The target is a DUF433 domain-containing protein from Acidobacteriota.

Target sequence: MASLDWTQCPAVESVPGKRSGAWVFRDTRTPVSVVFENLEAGATISEVMEWFHLSHEQVTAVLEFAARSLDAPPGMQAPALAVDAHTLR

Starting nanobody, numbered sequentially along the chain: QVQLVESGGGVVQPGRSLRLSCAASGFTLEFYVTGWYRQAPGKQRELVAYIGPGSGSTRYADSVKGRFTISRDNSKNTMYLQMNSLKPEDTAVYYCARISIKYDGRNYWGQGTQVTVSS

A model of the two together, with the target as the first chain:
Amino acid sequence: MASLDWTQCPAVESVPGKRSGAWVFRDTRTPVSVVFENLEAGATISEVMEWFHLSHEQVTAVLEFAARSLDAPPGMQAPALAVDAHTLR
Amino acid sequence: QVQLVESGGGVVQPGRSLRLSCAASGFTLEFYVTGWYRQAPGKQRELVAYIGPGSGSTRYADSVKGRFTISRDNSKNTMYLQMNSLKPEDTAVYYCARISIKYDGRNYWGQGTQVTVSS
């Protein structure tokens, strides 16, 4: 079962001392989980963007990352992760 | 372990004011739609006011518009309802809630605080 490795999502960060290290959108204090929770509760993407001052790109980046992580092929490609350590952080 | 605890209810005379507080724990108020409902004896629970996440747009039931003000103090994770010009028909148990926009039955509720307006 694939698990979400948020270190591979460039739109988010985990910083000690910011929301106790919870995953937040990069350069914000907004937890990624809050976006998912409000969408589940019936908010639209436009409402989430307005409420939390997020761009369309930020919201779709986490949605696309989650979707790709669920579709990850067997034997995930480690060489791409090595490039990510240098270029994607 | 989402918790909401109301306080500030009591017995007041018509025309007076009362301020309700709702202390939240287990979640950050400013990230969710939150608000106040009330239930008078023999009546269905009704929405009184809500405040949205972030900048906090507000909405009020017609019966309280102009008299009640919802607000939030993010530093205390506490929501308030300022009730001015109280009338006997405002008598009810007041509940604070974290509101599910789509699913009414999935609201998180406080235990309620009684407000009684009588001479």

All structures and binding changes described here are computed predictions, not laboratory measurements.

Is the interaction with the target likely to be reinforced by P53Q, in the binder's CDR2? No, it is predicted to be undermined. A rigid proline gives way to a flexible, polar glutamine, but neither version is placed reliably on the target, so contacts cannot explain the loss.

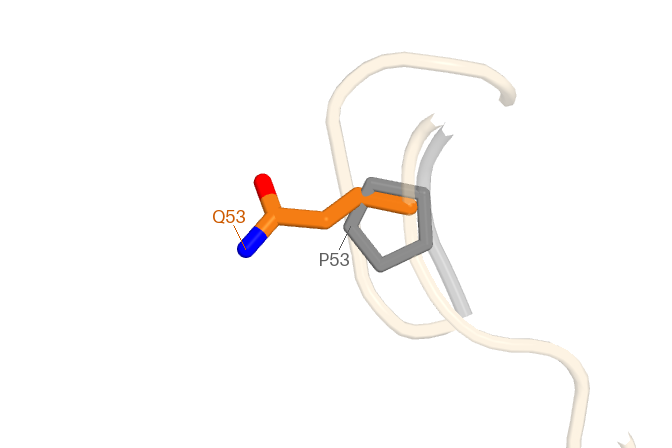
P53Q, with the old binder laid onto the new pose, the old side chain gray and the new one orange; target residues, blue in close-ups, are too distant to appear here. The close-ups each come from a single predicted structure, whose polar contacts are dashed; the description keeps to bonds found in a majority of the models.

Would swapping the incumbent, still the starting design, for the P53Y/R106K mutant improve our hit? No, a setback is predicted. CDR2 gains an aromatic ring and CDR3 trades one positive side chain for another. The binding mode stays uncertain, and neither replacement can be blamed alone.

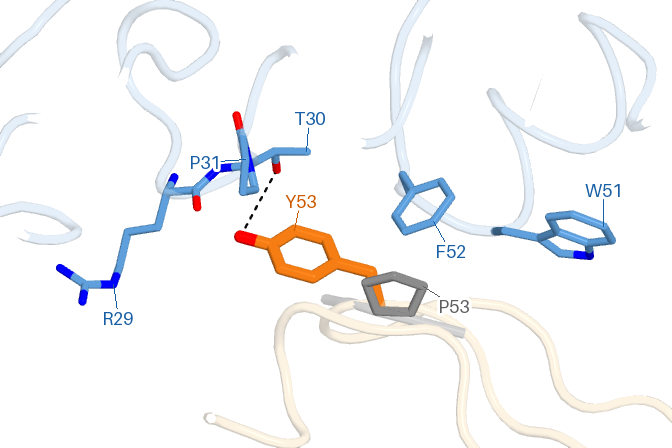
P53Y, with the old binder laid onto the new pose, beside target R29, P31, W51 and F52.

Does V33W, in CDR1, make this nanobody a better binder? No, a worse one is expected. Tryptophan offers much more nonpolar surface than valine, but there is still no trustworthy arrangement from which to read a cause.

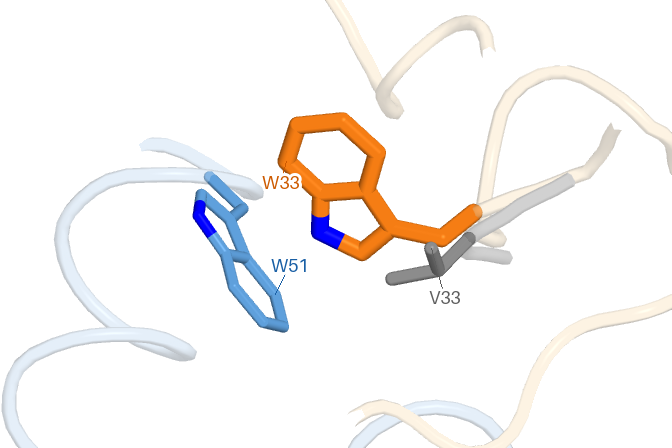
V33W beside target W51.

Would P53F disrupt binding? Yes, predicted binding is weakened. Phenylalanine brings a ring without tyrosine's hydroxyl, and the complex is again too uncertain to interpret. The starting design remains the incumbent.

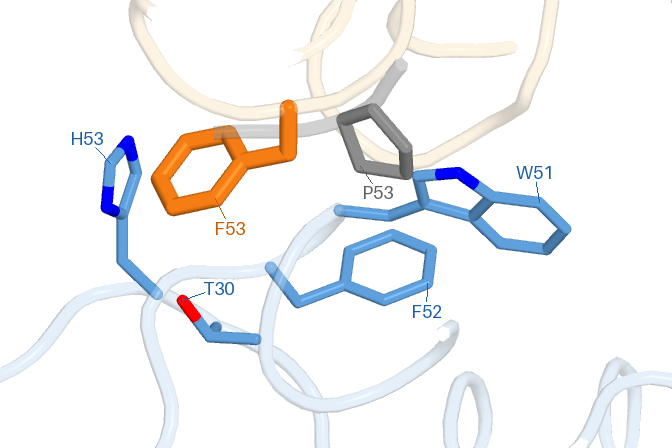
P53F, with the old binder laid onto the new pose, beside target T30, W51, F52 and H53.

Is G54M, in CDR2, likely to reinforce the interaction? Yes, the predicted gain is large. The binder now takes up a defined position, with its methionine against target W51 and F52. Glycine has no side chain to cover these aromatic helix residues, whereas a pliable, nonpolar methionine can plausibly mould itself to them. This mutant becomes the incumbent.

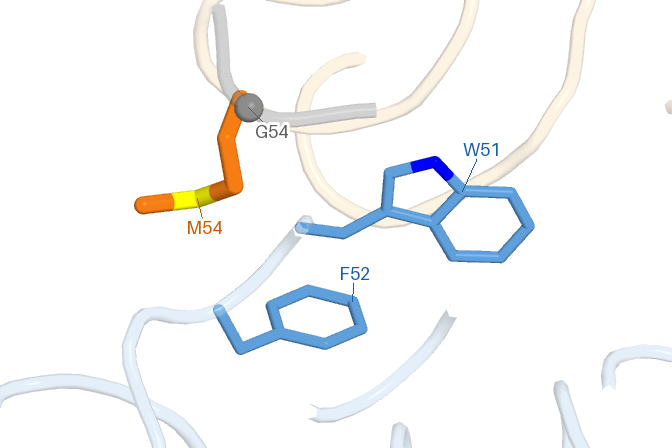
G54M beside target W51 and F52.

Would trading the incumbent for the I101R mutant improve our hit? Yes, an improvement is predicted. This CDR3 position keeps its backbone hydrogen bond to target A41, and exchanges packing against target G42 and A43 for a salt bridge with E47. Next door, binder K102 loses its backbone bond to target A41 but gains a salt bridge with E40 and a hydrogen bond to that residue's backbone. Matching these acidic residues with positive charges probably helps, and I101R is carried forward.

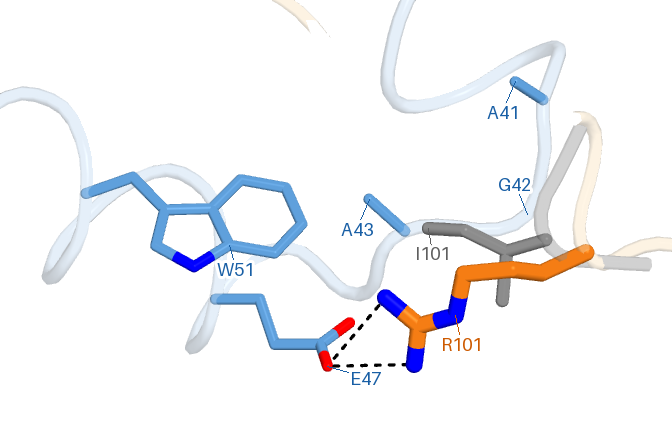
I101R beside target A41, G42, A43 and E47.

Does F31Y/M54G make a better binder? No, it is predicted to make a far worse one. In CDR1, the tyrosine preserves the phenylalanine's contacts and adds a hydrogen bond to target R19. The glycine, however, leaves target F52 and only grazes W51, and binder K102 loses its salt bridge with target E40. Lost packing is the likely cause, though this pair cannot establish that.

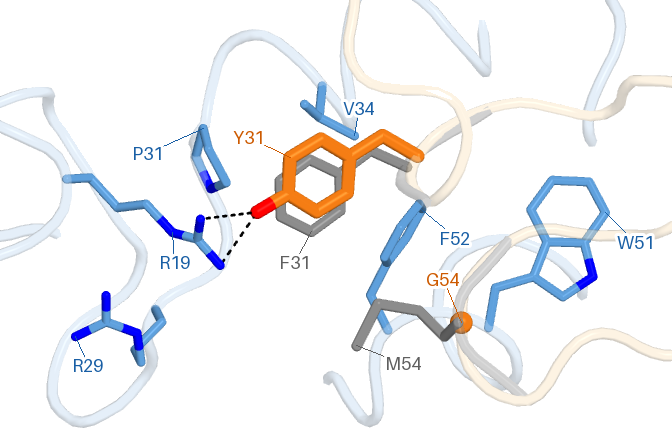
F31Y/M54G beside target R19, P31, V34, W51 and F52.

Would M54G alone disrupt binding? Yes, modelled binding falls sharply. The packing against target W51 and F52 again disappears, along with the bridge from binder K102 to target E40. Removing the methionine is thus enough for a large loss, which suggests that it anchors CDR2 on the aromatic pair. The incumbent keeps M54.

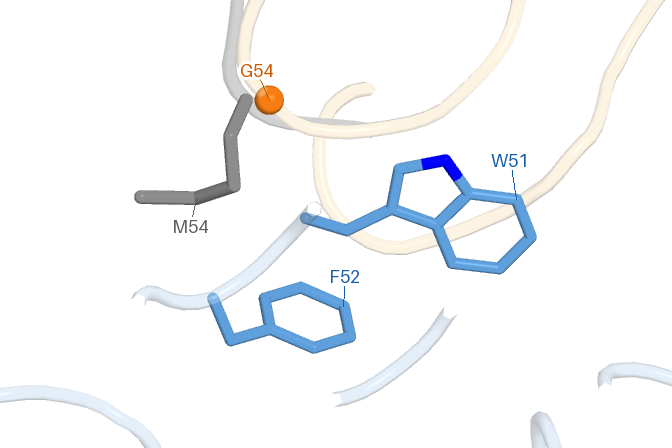
M54G beside target W51 and F52.

Is F31Y alone likely to reinforce the interaction? No, it is predicted to leave it about as it is. Either ring lies against target R19, P31, V34 and F52, with a backbone hydrogen bond to target N38. This time the tyrosine makes no hydrogen bond to R19, so its hydroxyl seems tolerated but of little use. F31 stays.

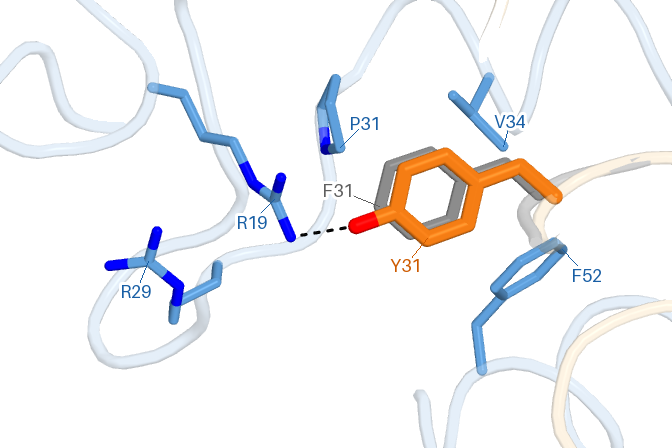
F31Y beside target R19, P31, V34 and F52.

Would adding P53Q to the present incumbent improve our hit? No, a large setback is predicted. Like the proline, the glutamine rests against target W51 and F52. It also hydrogen-bonds to target N38, and binder R101 gains a bond to the backbone of target G42, but binder V33 loses its packing against W51. Proline may hold CDR2 in a shape that suits the aromatic patch, something extra hydrogen bonds apparently cannot make up for.

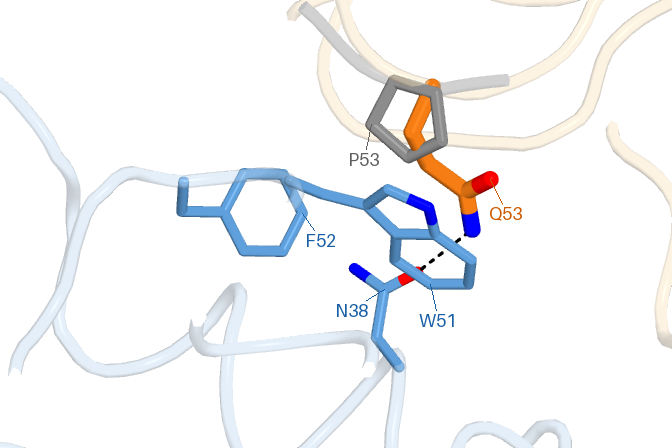
P53Q beside target N38, W51 and F52.

Does S100N/R101L, in CDR3, make a better binder? No, predicted binding is about the same. The asparagine sits against target A41, which the serine only brushed. The leucine keeps the backbone bond to A41 but trades the salt bridge with target E47 for packing against G42 and A43, while binder K102 loses both links to target E40. Added packing may offset the lost polar contacts. Neither replacement is kept.

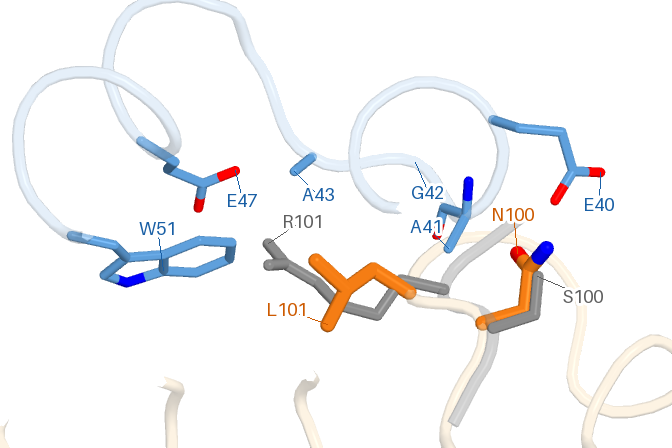
S100N/R101L beside target E40, A41, G42, A43 and E47.

Would F31I disrupt binding? Yes, severe disruption is predicted. The phenylalanine contacts target R19, P31, V34 and F52 at once, whereas with isoleucine the binder can no longer be placed reliably. Since tyrosine is tolerated here, the site appears to need a broad, flat ring, and a branched nonpolar side chain is a poor substitute.

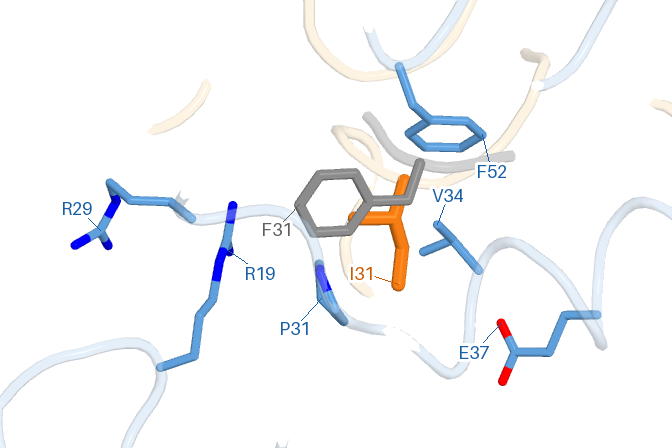
F31I beside target R19, P31, V34 and F52.

Is the interaction likely to be reinforced by T28L/S100N? Yes, it is predicted to be stronger. In CDR1, the leucine gives up the threonine's hydrogen bond to target R19 and hardly reaches that residue. In CDR3, the asparagine improves on the serine's slight contact with target A41 and hydrogen-bonds to target E40, while binder K102 loses its two links to E40. The longer amide is a plausible source of the gain, but neither replacement is isolated here. Both enter the incumbent.

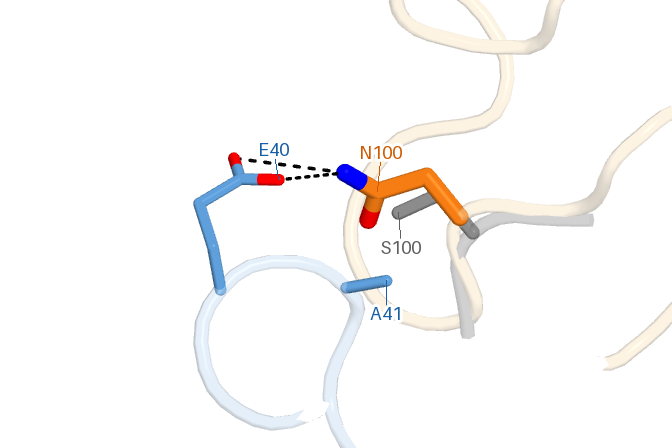
S100N beside target E40 and A41.

Would exchanging the incumbent for the N100I mutant improve our hit? No, a setback is expected. Isoleucine still lies against target A41, but its side chain cannot hydrogen-bond to target E40, and binder R106 loses its salt bridge with E40 too. This suggests that the asparagine supports a small polar network around that glutamate. N100 stays.

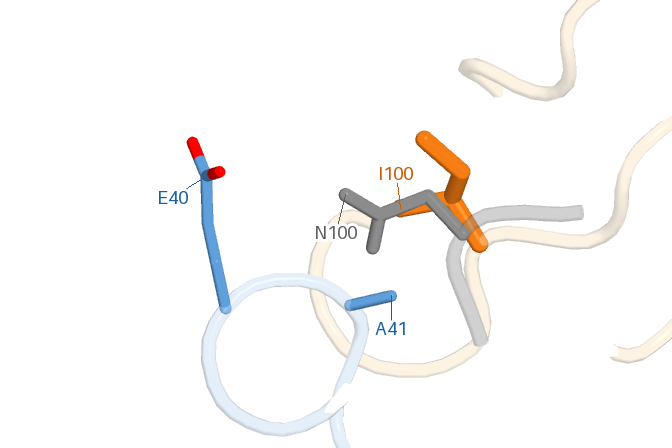
N100I beside target E40 and A41.

Does R101K/K102G make a better binder? No, a worse one is predicted. Lysine at 101 retains the backbone bond to target A41 and the salt bridge with E47, and adds contact with G42. At 102, a lysine that lay against target G42 becomes a glycine that only skims A41 and G42. Lost packing or a floppier loop could be responsible, though the two replacements cannot be separated.

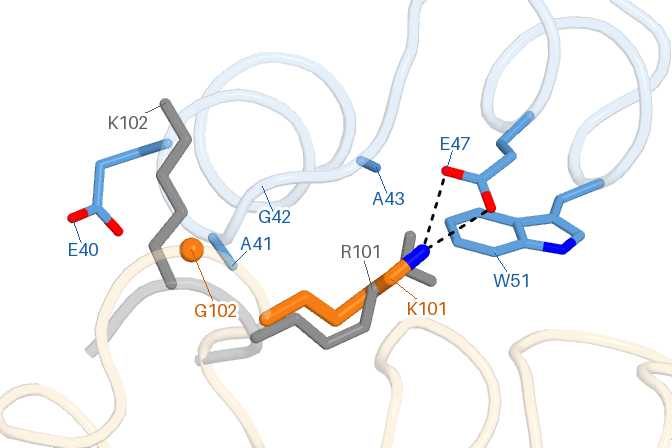
R101K/K102G beside target E40, A41, G42 and E47.

Would Y103D/D104P disrupt binding? No, modelled binding looks undisturbed. Neither CDR3 position touches the target consistently, before or after, which may be why losing a ring, moving a charge and stiffening the backbone matter so little. The incumbent is unchanged.

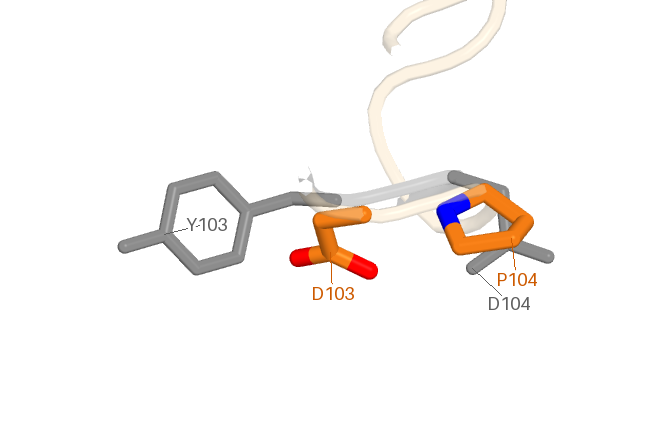
Y103D/D104P, with no target residue near enough to be drawn.

The best design overall carries T28L/G54M/S100N/I101R and is predicted to bind far better than the start, with a confidently modelled interface.

Its sequence: QVQLVESGGGVVQPGRSLRLSCAASGFLLEFYVTGWYRQAPGKQRELVAYIGPMSGSTRYADSVKGRFTISRDNSKNTMYLQMNSLKPEDTAVYYCARINRKYDGRNYWGQGTQVTVSS

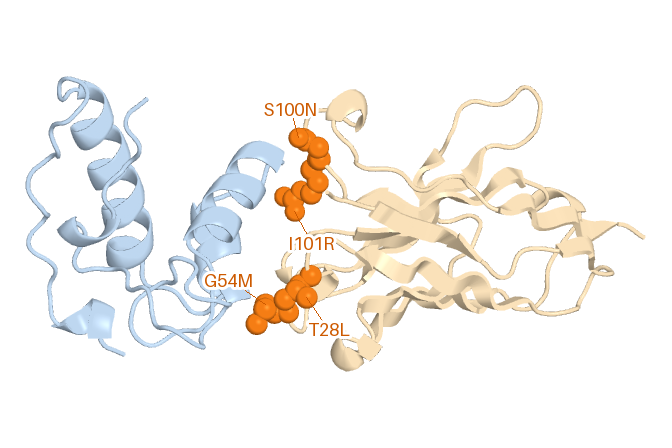
The whole final complex, with the target pale blue, the binder pale orange and the side chains that differ from the start as orange spheres.

The predictions favor a binder that covers the target's aromatic patch with nonpolar side chains. In the final design, binder V33 meets target W51, P53 meets both W51 and F52, and M54 meets F52. They also favor an aromatic ring at binder position 31, phenylalanine or tyrosine, against target R19, P31, V34 and F52. Beside it, binder Y32 hydrogen-bonds to target E37, although no mutant tests that position.

In CDR3, the predictions favor polar and positive partners for the target's glutamates: binder N100 and R106 for E40, and R101 for E47. Position 101 keeps its backbone bond to target A41 with every side chain tried, and its charge may be dispensable, since leucine is tolerated alongside S100N. Binder K102 covers target G42, while positions 103 and 104 appear to allow change.

The predictions disfavor glycine at binder position 54, isoleucine at 31 or 100, glutamine at 53 and the R101K/K102G pair. Large rings at 33 or 53 also fare poorly, though they are tried only in the uncertainly placed starting design. An added hydrogen bond is not expected to pay for lost packing on target W51 and F52.